# A nanobody against a DUF721 domain

The target is a DUF721 domain-containing protein from an unclassified Ignavibacteriota bacterium, and the sequence may cover just one domain. The site combines several helices with the N-terminal stretch and nearby loops.

Target sequence: MALDREPQDINSLFDSMPNKFNLAEKRIIVDLRNNIKEIISESFSKSVVIYDLKNGKLILKVSNPVWKTEIQLRKEQIVEKFNAYLGANIIKNIVLH

Starting nanobody: QVQLVESGGGSVQPGESLRLSCQASGRLSGLVSVAWYRQAPGKQRELVARIGLSGITEYGDSAWGRFTISRDNTRNTVYLQMTSLNVEDTAVYYCNGQSLSNSIYEGVQNYWGRGTQVTVSS

Modelled complex:
């Protein structure tokens, strides 16, 4: 599924026309939503919704207060997981809604 | 555990091409990211190219426009096609793979191959 995607250079995703910045981020959000179980595990994915991605800021909505605290403590590791999945350092920070 | 084995290195003349292969001992689909790095004598290891499960690729400055990374999960192999090689491309090329833990308490796991030598000389 994700492995069948046509490779796309990161510079081409973000350096084209301004309208394409919004489209690239929307495509990334959809991809992350579809694969969140593989990125942060199934148990956490049930309480975590990817809300938005803007200028490298990944906005998560976390419904479980205990897991919100756990994610807050491990933001750097979770950023690493998302970026490893993406194959580029697109995510710069995580914000919990 | 994943073992990565590089092949395809060798000696070529400037302007020639080489294709490097990185074969995984486990399923390649278990690695969310595969990259090629290189290290020339006396220099720091630098990113050459990376490809993620998302399909997004990233190229280092030295590789831009000349090298292409591709992924073949059927053969458990990632390729680096190098063209227009020059002397500055002489280095040991390393394959790196990353996998994700099932837990947010653990980060990304990294796997490294032993490297394959590429030498460009006239």
């Amino acid at each position: 599924m994700a492995l069948d995607r046509e490779p796309q250079d990161i510079n081409s995703l973000f350096d084209s026309m301004p309208n394409k910045f919004n489209l690239a981020e929307k495509r990334i959000i959809v991809d992350l939503r579809n694969n969140i179980k593989e990125i942060i595990s199934e148990s956490f994915s049930k309480s975590v919704v990817i809300y938005d991605l803007k200028n490298g800021k990944l906005i998560l909505k976390v419904s479980n207060p205990v897991w919100k605290t756990e994610i807050q403590l491990r933001k750097e590791q979770i950023v690493e997981k998302f970026n490893a999945y993406l194959g580029a350092n697109i995510i710069k920070n995580i914000v919990l809604h | 555990q994943v073992q990565l084995v590089e092949s395809g290195g060798g000696s070529v003349q400037p302007g020639e091409s080489l294709r490097l292969s990185c074969q995984a001992s486990g399923r390649l689909s278990g690695l969310v990211s595969v990259a090629w790095y290189r290290q020339a004598p006396g220099k720091q290891r630098e990113l050459v190219a990376r490809i993620g499960l998302s399909g997004i690729t990233e190229y280092g400055d030295s590789a831009w426009g000349r090298f292409t990374i591709s992924r073949d999960n059927t053969r458990n192999t990632v390729y680096l096609q190098m063209t227009s090689l020059n002397v500055e491309d002489t280095a040991v090329y390393y394959c790196n793979g990353q996998s994700l833990s099932n837990s947010i308490y653990e980060g990304v796991q990294n796997y490294w191959g032993r490297g394959t030598q590429v030498t460009v000389s006239s």

Numbering runs sequentially along each chain, with no antibody scheme. Every structure and binding outcome here is a prediction; nothing has been measured.

At the start, the binder's CDR2 lies between the target's Pro7 to Ile10 segment and its Tyr85 to Ala88 turn. CDR1 touches target Ala84 and Tyr85, while CDR3 reaches target Ile39, Phe44, Arg74 and Lys81. All mutations are in the binder, and each variant is compared with the reference, the best design so far.

## The CDR1 and CDR3 flanks

S29D/Y105P gives a predicted loss. Binder Ser29 only grazes target Leu3, and Asp29 finds no steady partner. Pro105 still rests against target Arg74, as the tyrosine does, but binder Glu106 loses its backbone hydrogen bond to target Lys81. Proline may constrain CDR3 awkwardly, though the two mutations cannot be separated.

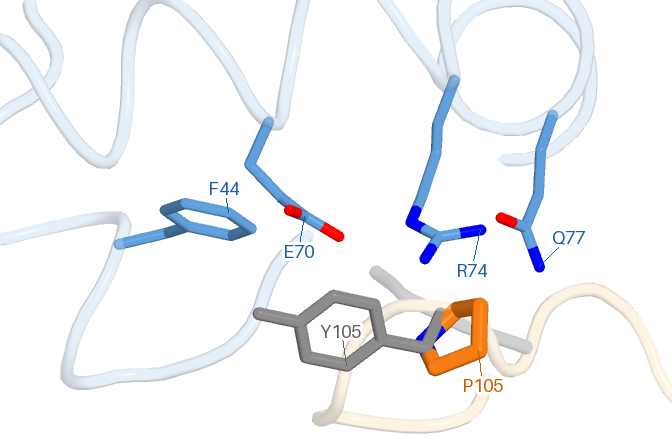
Y105P near target Phe44, Glu70, Arg74 and Gln77, with the old side chain gray, the new one orange and target residues blue. Here and below, any dashes link polar atoms that lie close in one sampled model; the text goes by what most predictions agree on, which may be fewer bonds.

## CDR2 and its neighbors

S54L brings a predicted gain and becomes the reference. The serine hydrogen-bonds to the backbone of target Tyr85 and Leu86. Leucine gives up those bonds, instead lying against target Leu3 and Asp31 and making a backbone hydrogen bond to target Arg5. A larger nonpolar side chain probably helps CDR2 engage the target's N-terminal stretch.

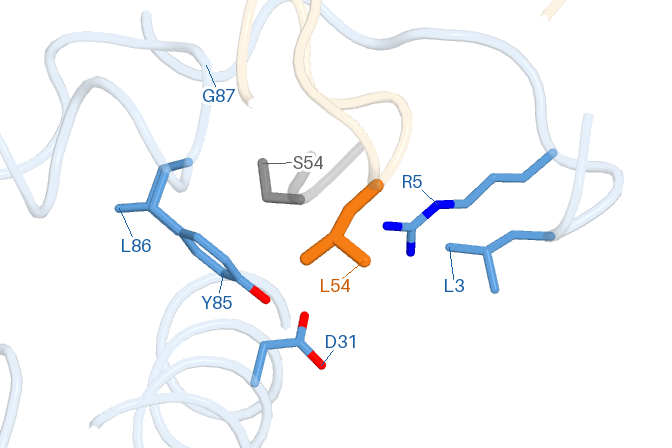
S54L among target Leu3, Arg5, Asp31, Tyr85 and Leu86.

With S33G/E58N, the predicted loss is large. Glycine removes binder residue 33's contact with target Ala84. Asn58 keeps touching target Ala88 but lacks the glutamate's hydrogen bond to the backbone of target Asn89. Binder Thr57 also loses its bonds to target Asp9 and Ile10, suggesting that CDR2 loosens along that segment.

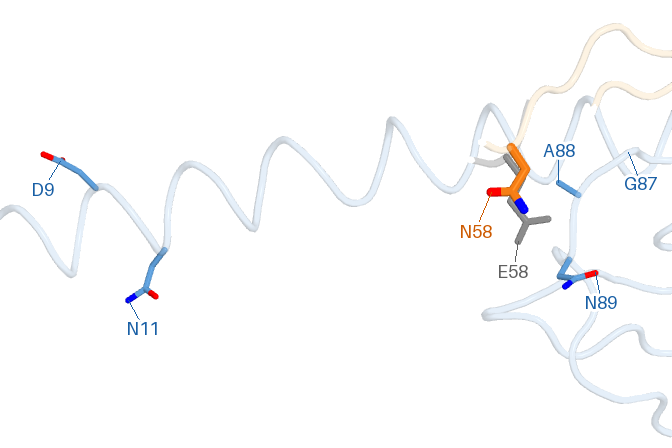
E58N beside target Asp9, Asn11, Ala88 and Asn89.

## CDR3 on the helices

N102L alone causes a large predicted loss. Binder Asn102 sits against target Glu38 and shares a backbone hydrogen bond with target Ser41. With leucine, the nanobody has no reliable placement, so there are no new contacts to interpret. In this reference, the loop may depend on a local shape that asparagine supports.

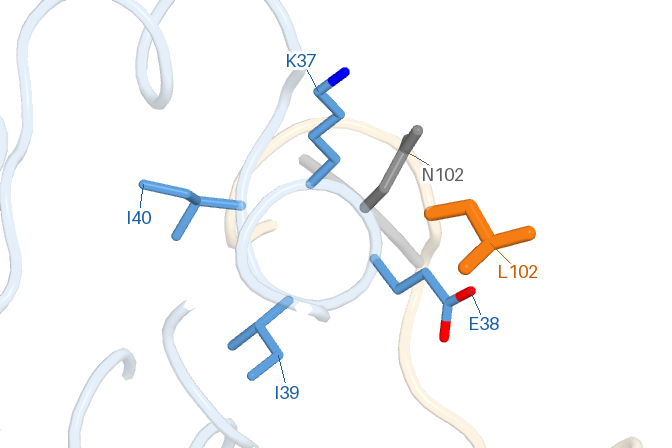
N102L near target Lys37, Glu38, Ile39 and Ile40, with the variant laid onto the earlier design's pose.

G52P/I104F also produces a large predicted loss. Binder Gly52 brushes target Leu86 and Gly87, while Ile104 nestles among target Ile40, Phe44 and Ile78. The variant's binding mode is uncertain. Proline could distort CDR2, or the phenyl ring could crowd the hydrophobic patch.

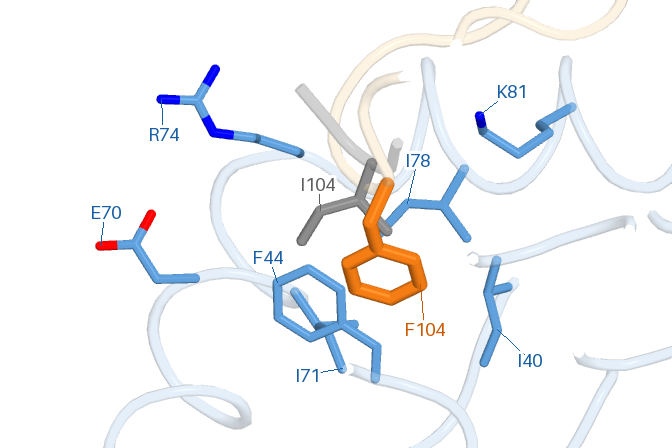
I104F among target Ile40, Phe44, Arg74 and Ile78.

## Charges along CDR2

L53K/E58D yields a predicted gain, and both mutations carry forward. In the reference, binder Leu53 has no steady contact. Lys53 forms a salt bridge with target Glu38, lies against target Tyr85 and hydrogen-bonds to it through the backbone. Lysine suits such a spot, having a nonpolar stem and a charged tip. The shorter Asp58 loses the bond to target Asn89 but touches target Ile10 as well as Ala88. Either mutation could account for the gain.

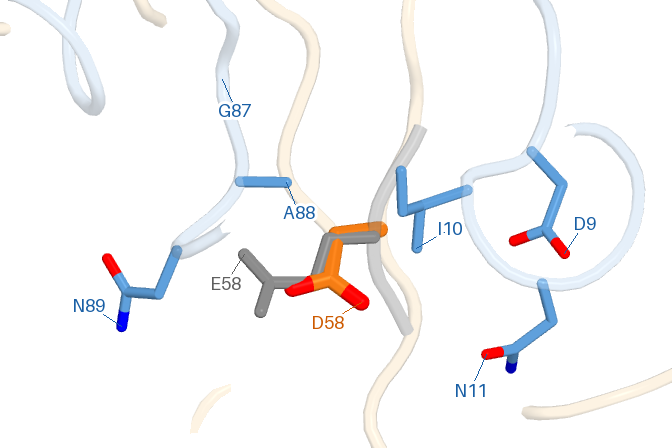
E58D beside target Ile10, Asn11, Ala88 and Asn89.

The outcome of L54K/D58N is a predicted loss. Lys54 touches target Asp31 and Tyr85 just as leucine does, without forming a salt bridge to the aspartate. Asn58 loses target Ile10, and binder Lys53 lets go of target Tyr85. Both variants carrying Asn58 fare poorly, hinting that an acid is preferred there, although each has a second mutation.

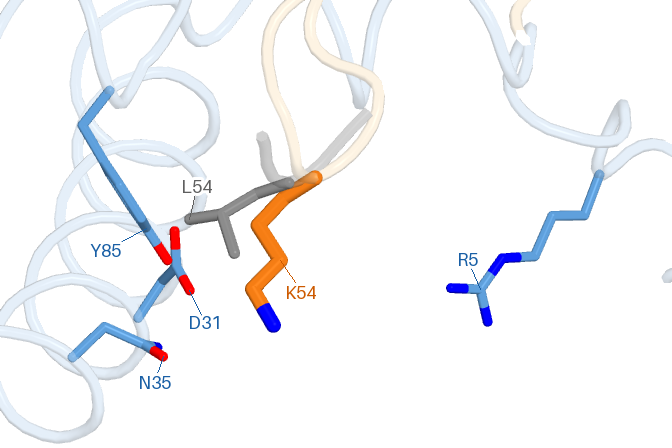
L54K near target Arg5, Asp31, Asn35 and Tyr85.

## Small residues across the three loops

G30A/N102L leaves predicted binding essentially unchanged, so the reference stays. Binder residue 30 has no steady contact either way. Asn102 now only skims target Ser41, and Leu102 lightly touches the target from Lys37 to Ser41. The mutation that was costly earlier may be tolerated because this reference already lacks the backbone bond to Ser41, though Ala30 could also contribute. Binder Lys53 loses its salt bridge with no net penalty.

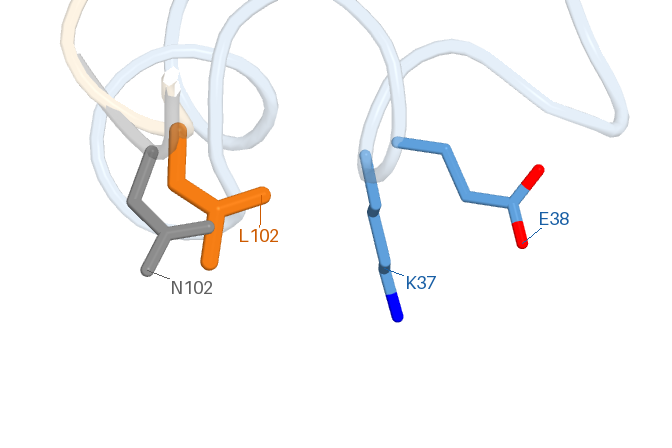
N102L beside target Lys37 and Glu38.

A large predicted loss follows G52L/I104V/G107A. Binder Gly52 lies close to target Ala84 through Gly87, Ile104 contacts target Ile40, Phe44 and Glu70, and Gly107 grazes target Gln77 and Lys81. No dependable pose emerges for the variant. Both replacements of Gly52 accompany this result, suggesting little room for a side chain, but neither is tested alone.

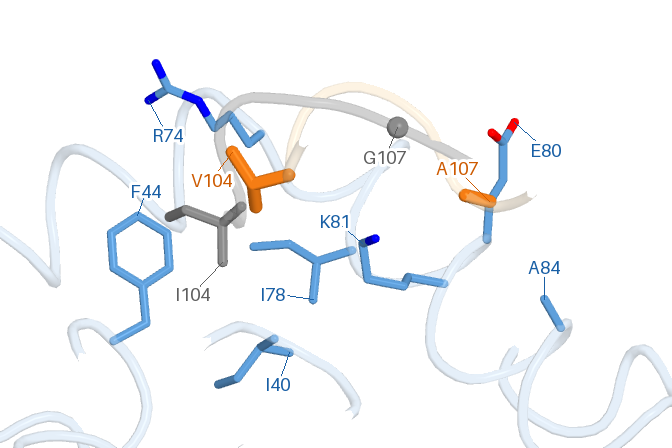
I104V and G107A near target Ile40, Phe44, Arg74, Glu80 and Lys81.

G55S makes no appreciable predicted difference and is not kept. Serine preserves the glycine's backbone hydrogen bond with target Gln8, and also touches target Arg5 and bonds to its backbone. A small polar side chain fits, but the extra bond may merely replace one with water.

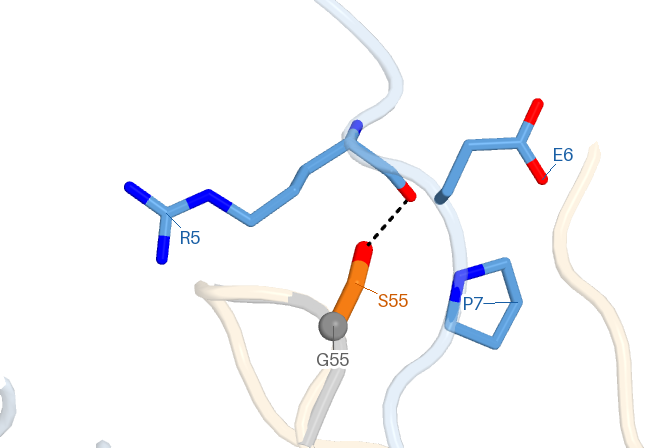
G55S alongside target Arg5, Glu6 and Pro7.

For S29R/G107R, predicted binding again holds level and the reference remains. Binder residue 29 stays without a steady partner, while Arg107 leans on target Gln77. CDR2 sheds contacts with target Pro7, Gln8 and Ile10, which may offset any benefit. Position 107 can evidently accommodate a long, flexible side chain.

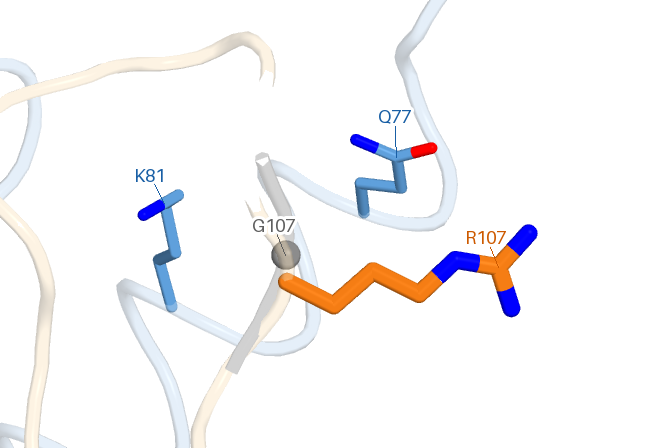
G107R next to target Gln77 and Lys81.

## The CDR2 tip and the CDR3 patch

L54P/Y59A/I104N delivers a predicted gain, and all three mutations enter the reference. Pro54 retains leucine's contacts with target Asp31 and Tyr85, adds target Leu3 and Leu86, and makes a backbone hydrogen bond with target Arg5. Binder Lys53 also bonds to Arg5, and binder Ile56 reaches target Leu3. The other mutations remove contacts: Ala59 leaves target Asp9, and Asn104 keeps only target Phe44. Proline's compact ring may hold the CDR2 tip in a fitting shape, though its effect is not isolated.

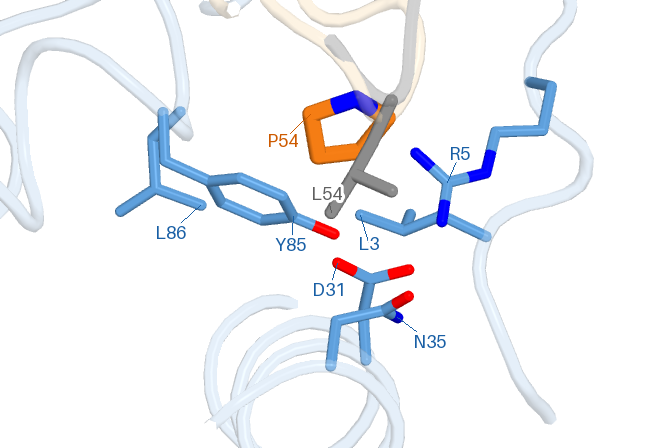
L54P among target Leu3, Arg5, Asp31, Tyr85 and Leu86.

P54E/L100I/G107P incurs a large predicted loss. Glu54 hydrogen-bonds to target Tyr85 but brings a negative charge close to target Asp31, and it loses proline's contacts with target Leu3, Arg5 and Leu86. Ile100 keeps target Ile39 and Lys81 and adds Tyr85, while Pro107 only grazes target Gln77. Charge repulsion is a plausible cause, although proline could also strain CDR3.

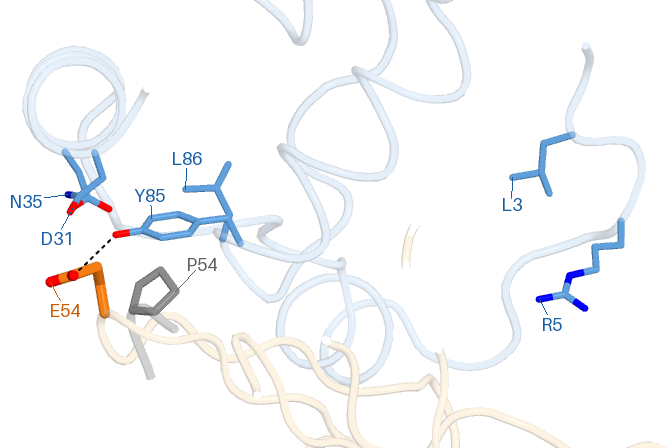
P54E near target Leu3, Arg5, Asp31 and Tyr85.

R50Y/I51G/G107N likewise results in a large predicted loss. In the reference, binder Arg50 rests on target Gly87 and Ile51 on target Pro7, with Gly107 at the fringe of the interface. The variant cannot be placed with confidence. Removing isoleucine's bulk and adding an aromatic ring beside it may undermine the base of CDR2, but no single mutation can be blamed.

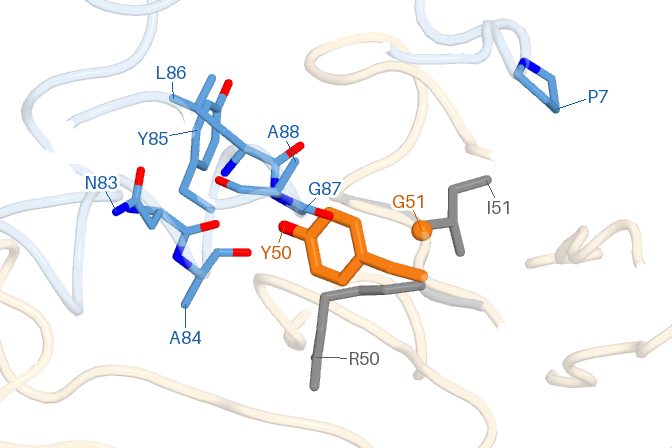
R50Y and I51G near target Pro7, Tyr85, Leu86 and Gly87, with the variant laid onto the earlier design's pose.

The reversion N104I is neutral in the prediction, so Asn104 stays. Where asparagine touches only target Phe44, isoleucine also reaches target Ile40, Glu70 and Arg74 and makes a backbone bond to target Gln77. The richer packing brings no clear benefit, which suggests that the earlier triple mutant owes its gain to position 54 or 59.

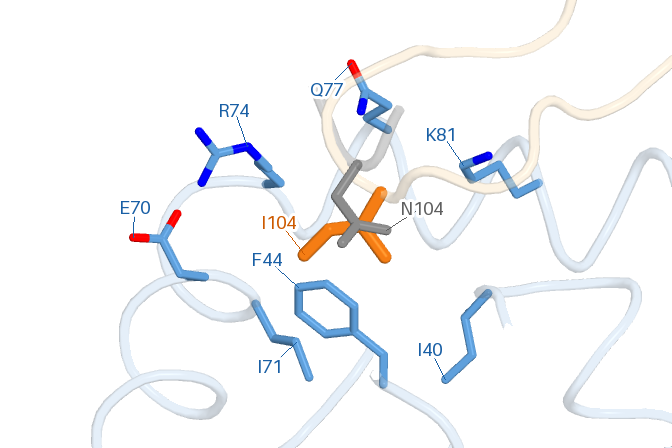
N104I among target Ile40, Phe44, Glu70, Arg74 and Gln77.

## The backbone pairing of CDR2

G55A/T57Y leads to a large predicted loss. Binder Gly55 and Thr57 form a ladder of hydrogen bonds with the backbone of target Gln8, Asp9 and Ile10. Ala55 has no steady contact, and Tyr57 merely brushes target Ile10 and Gly87. Since serine is tolerated at 55, the likelier cause is the bulky tyrosine replacing threonine, a residue well suited to extended strands.

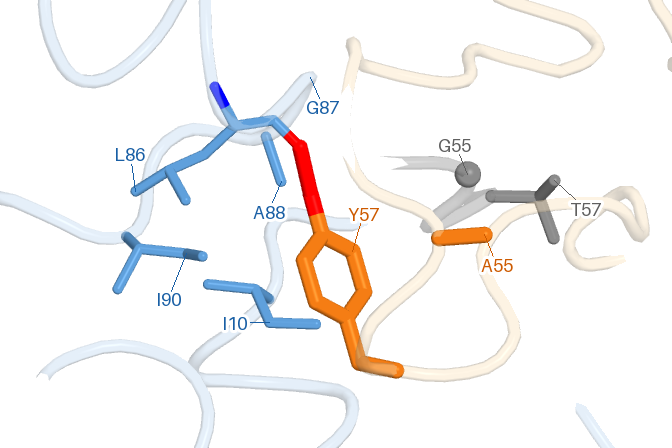
T57Y and G55A near target Ile10, Leu86, Gly87 and Ala88, with the old binder laid onto the new pose.

## What this target wants from a binder

The best design carries L53K/S54P/E58D/Y59A/I104N. It shows a large predicted gain over the start, and its interface is modelled with confidence.

Final sequence: QVQLVESGGGSVQPGESLRLSCQASGRLSGLVSVAWYRQAPGKQRELVARIGKPGITDAGDSAWGRFTISRDNTRNTVYLQMTSLNVEDTAVYYCNGQSLSNSNYEGVQNYWGRGTQVTVSS

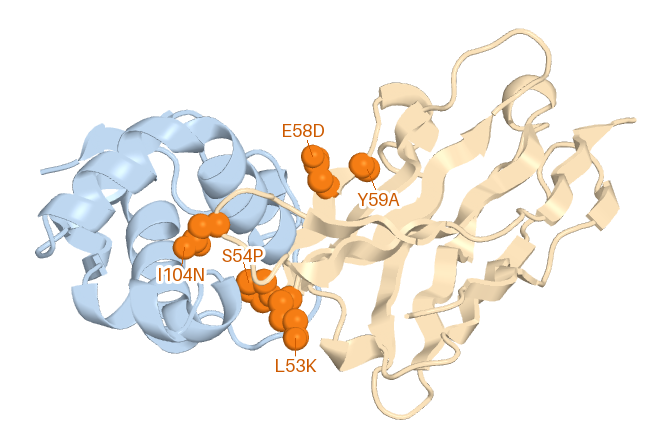
The final complex, with the target pale blue, the binder pale orange and side chains that differ from the start as orange spheres.

The predictions favor an interface carried by CDR2. Binder Thr57 and a small residue at 55 pair with the backbone of target Gln8 to Ile10, while hydrophobic Ile56 fits against target Leu3, Ile10, Leu13 and Ile90. Binder position 54 does best with nonpolar leucine or proline near target Leu3 and Tyr85. Lysine at 53, reaching target Glu38, and an acid at 58 are also favored, though neither is tested alone.

In CDR3, binder Leu100 covers target Ile39 and Lys81, and residue 104 meets target Phe44 about equally well as asparagine or isoleucine. The tolerance of position 102 depends on its context.

The predictions argue against charge at binder position 54, especially an acid facing target Asp31, and against a bulky ring at 57. They also favor leaving binder Ser33, Arg50, Ile51 and Gly52 alone and keeping proline out of 105 and 107. All of these cautions rest on variants with several mutations.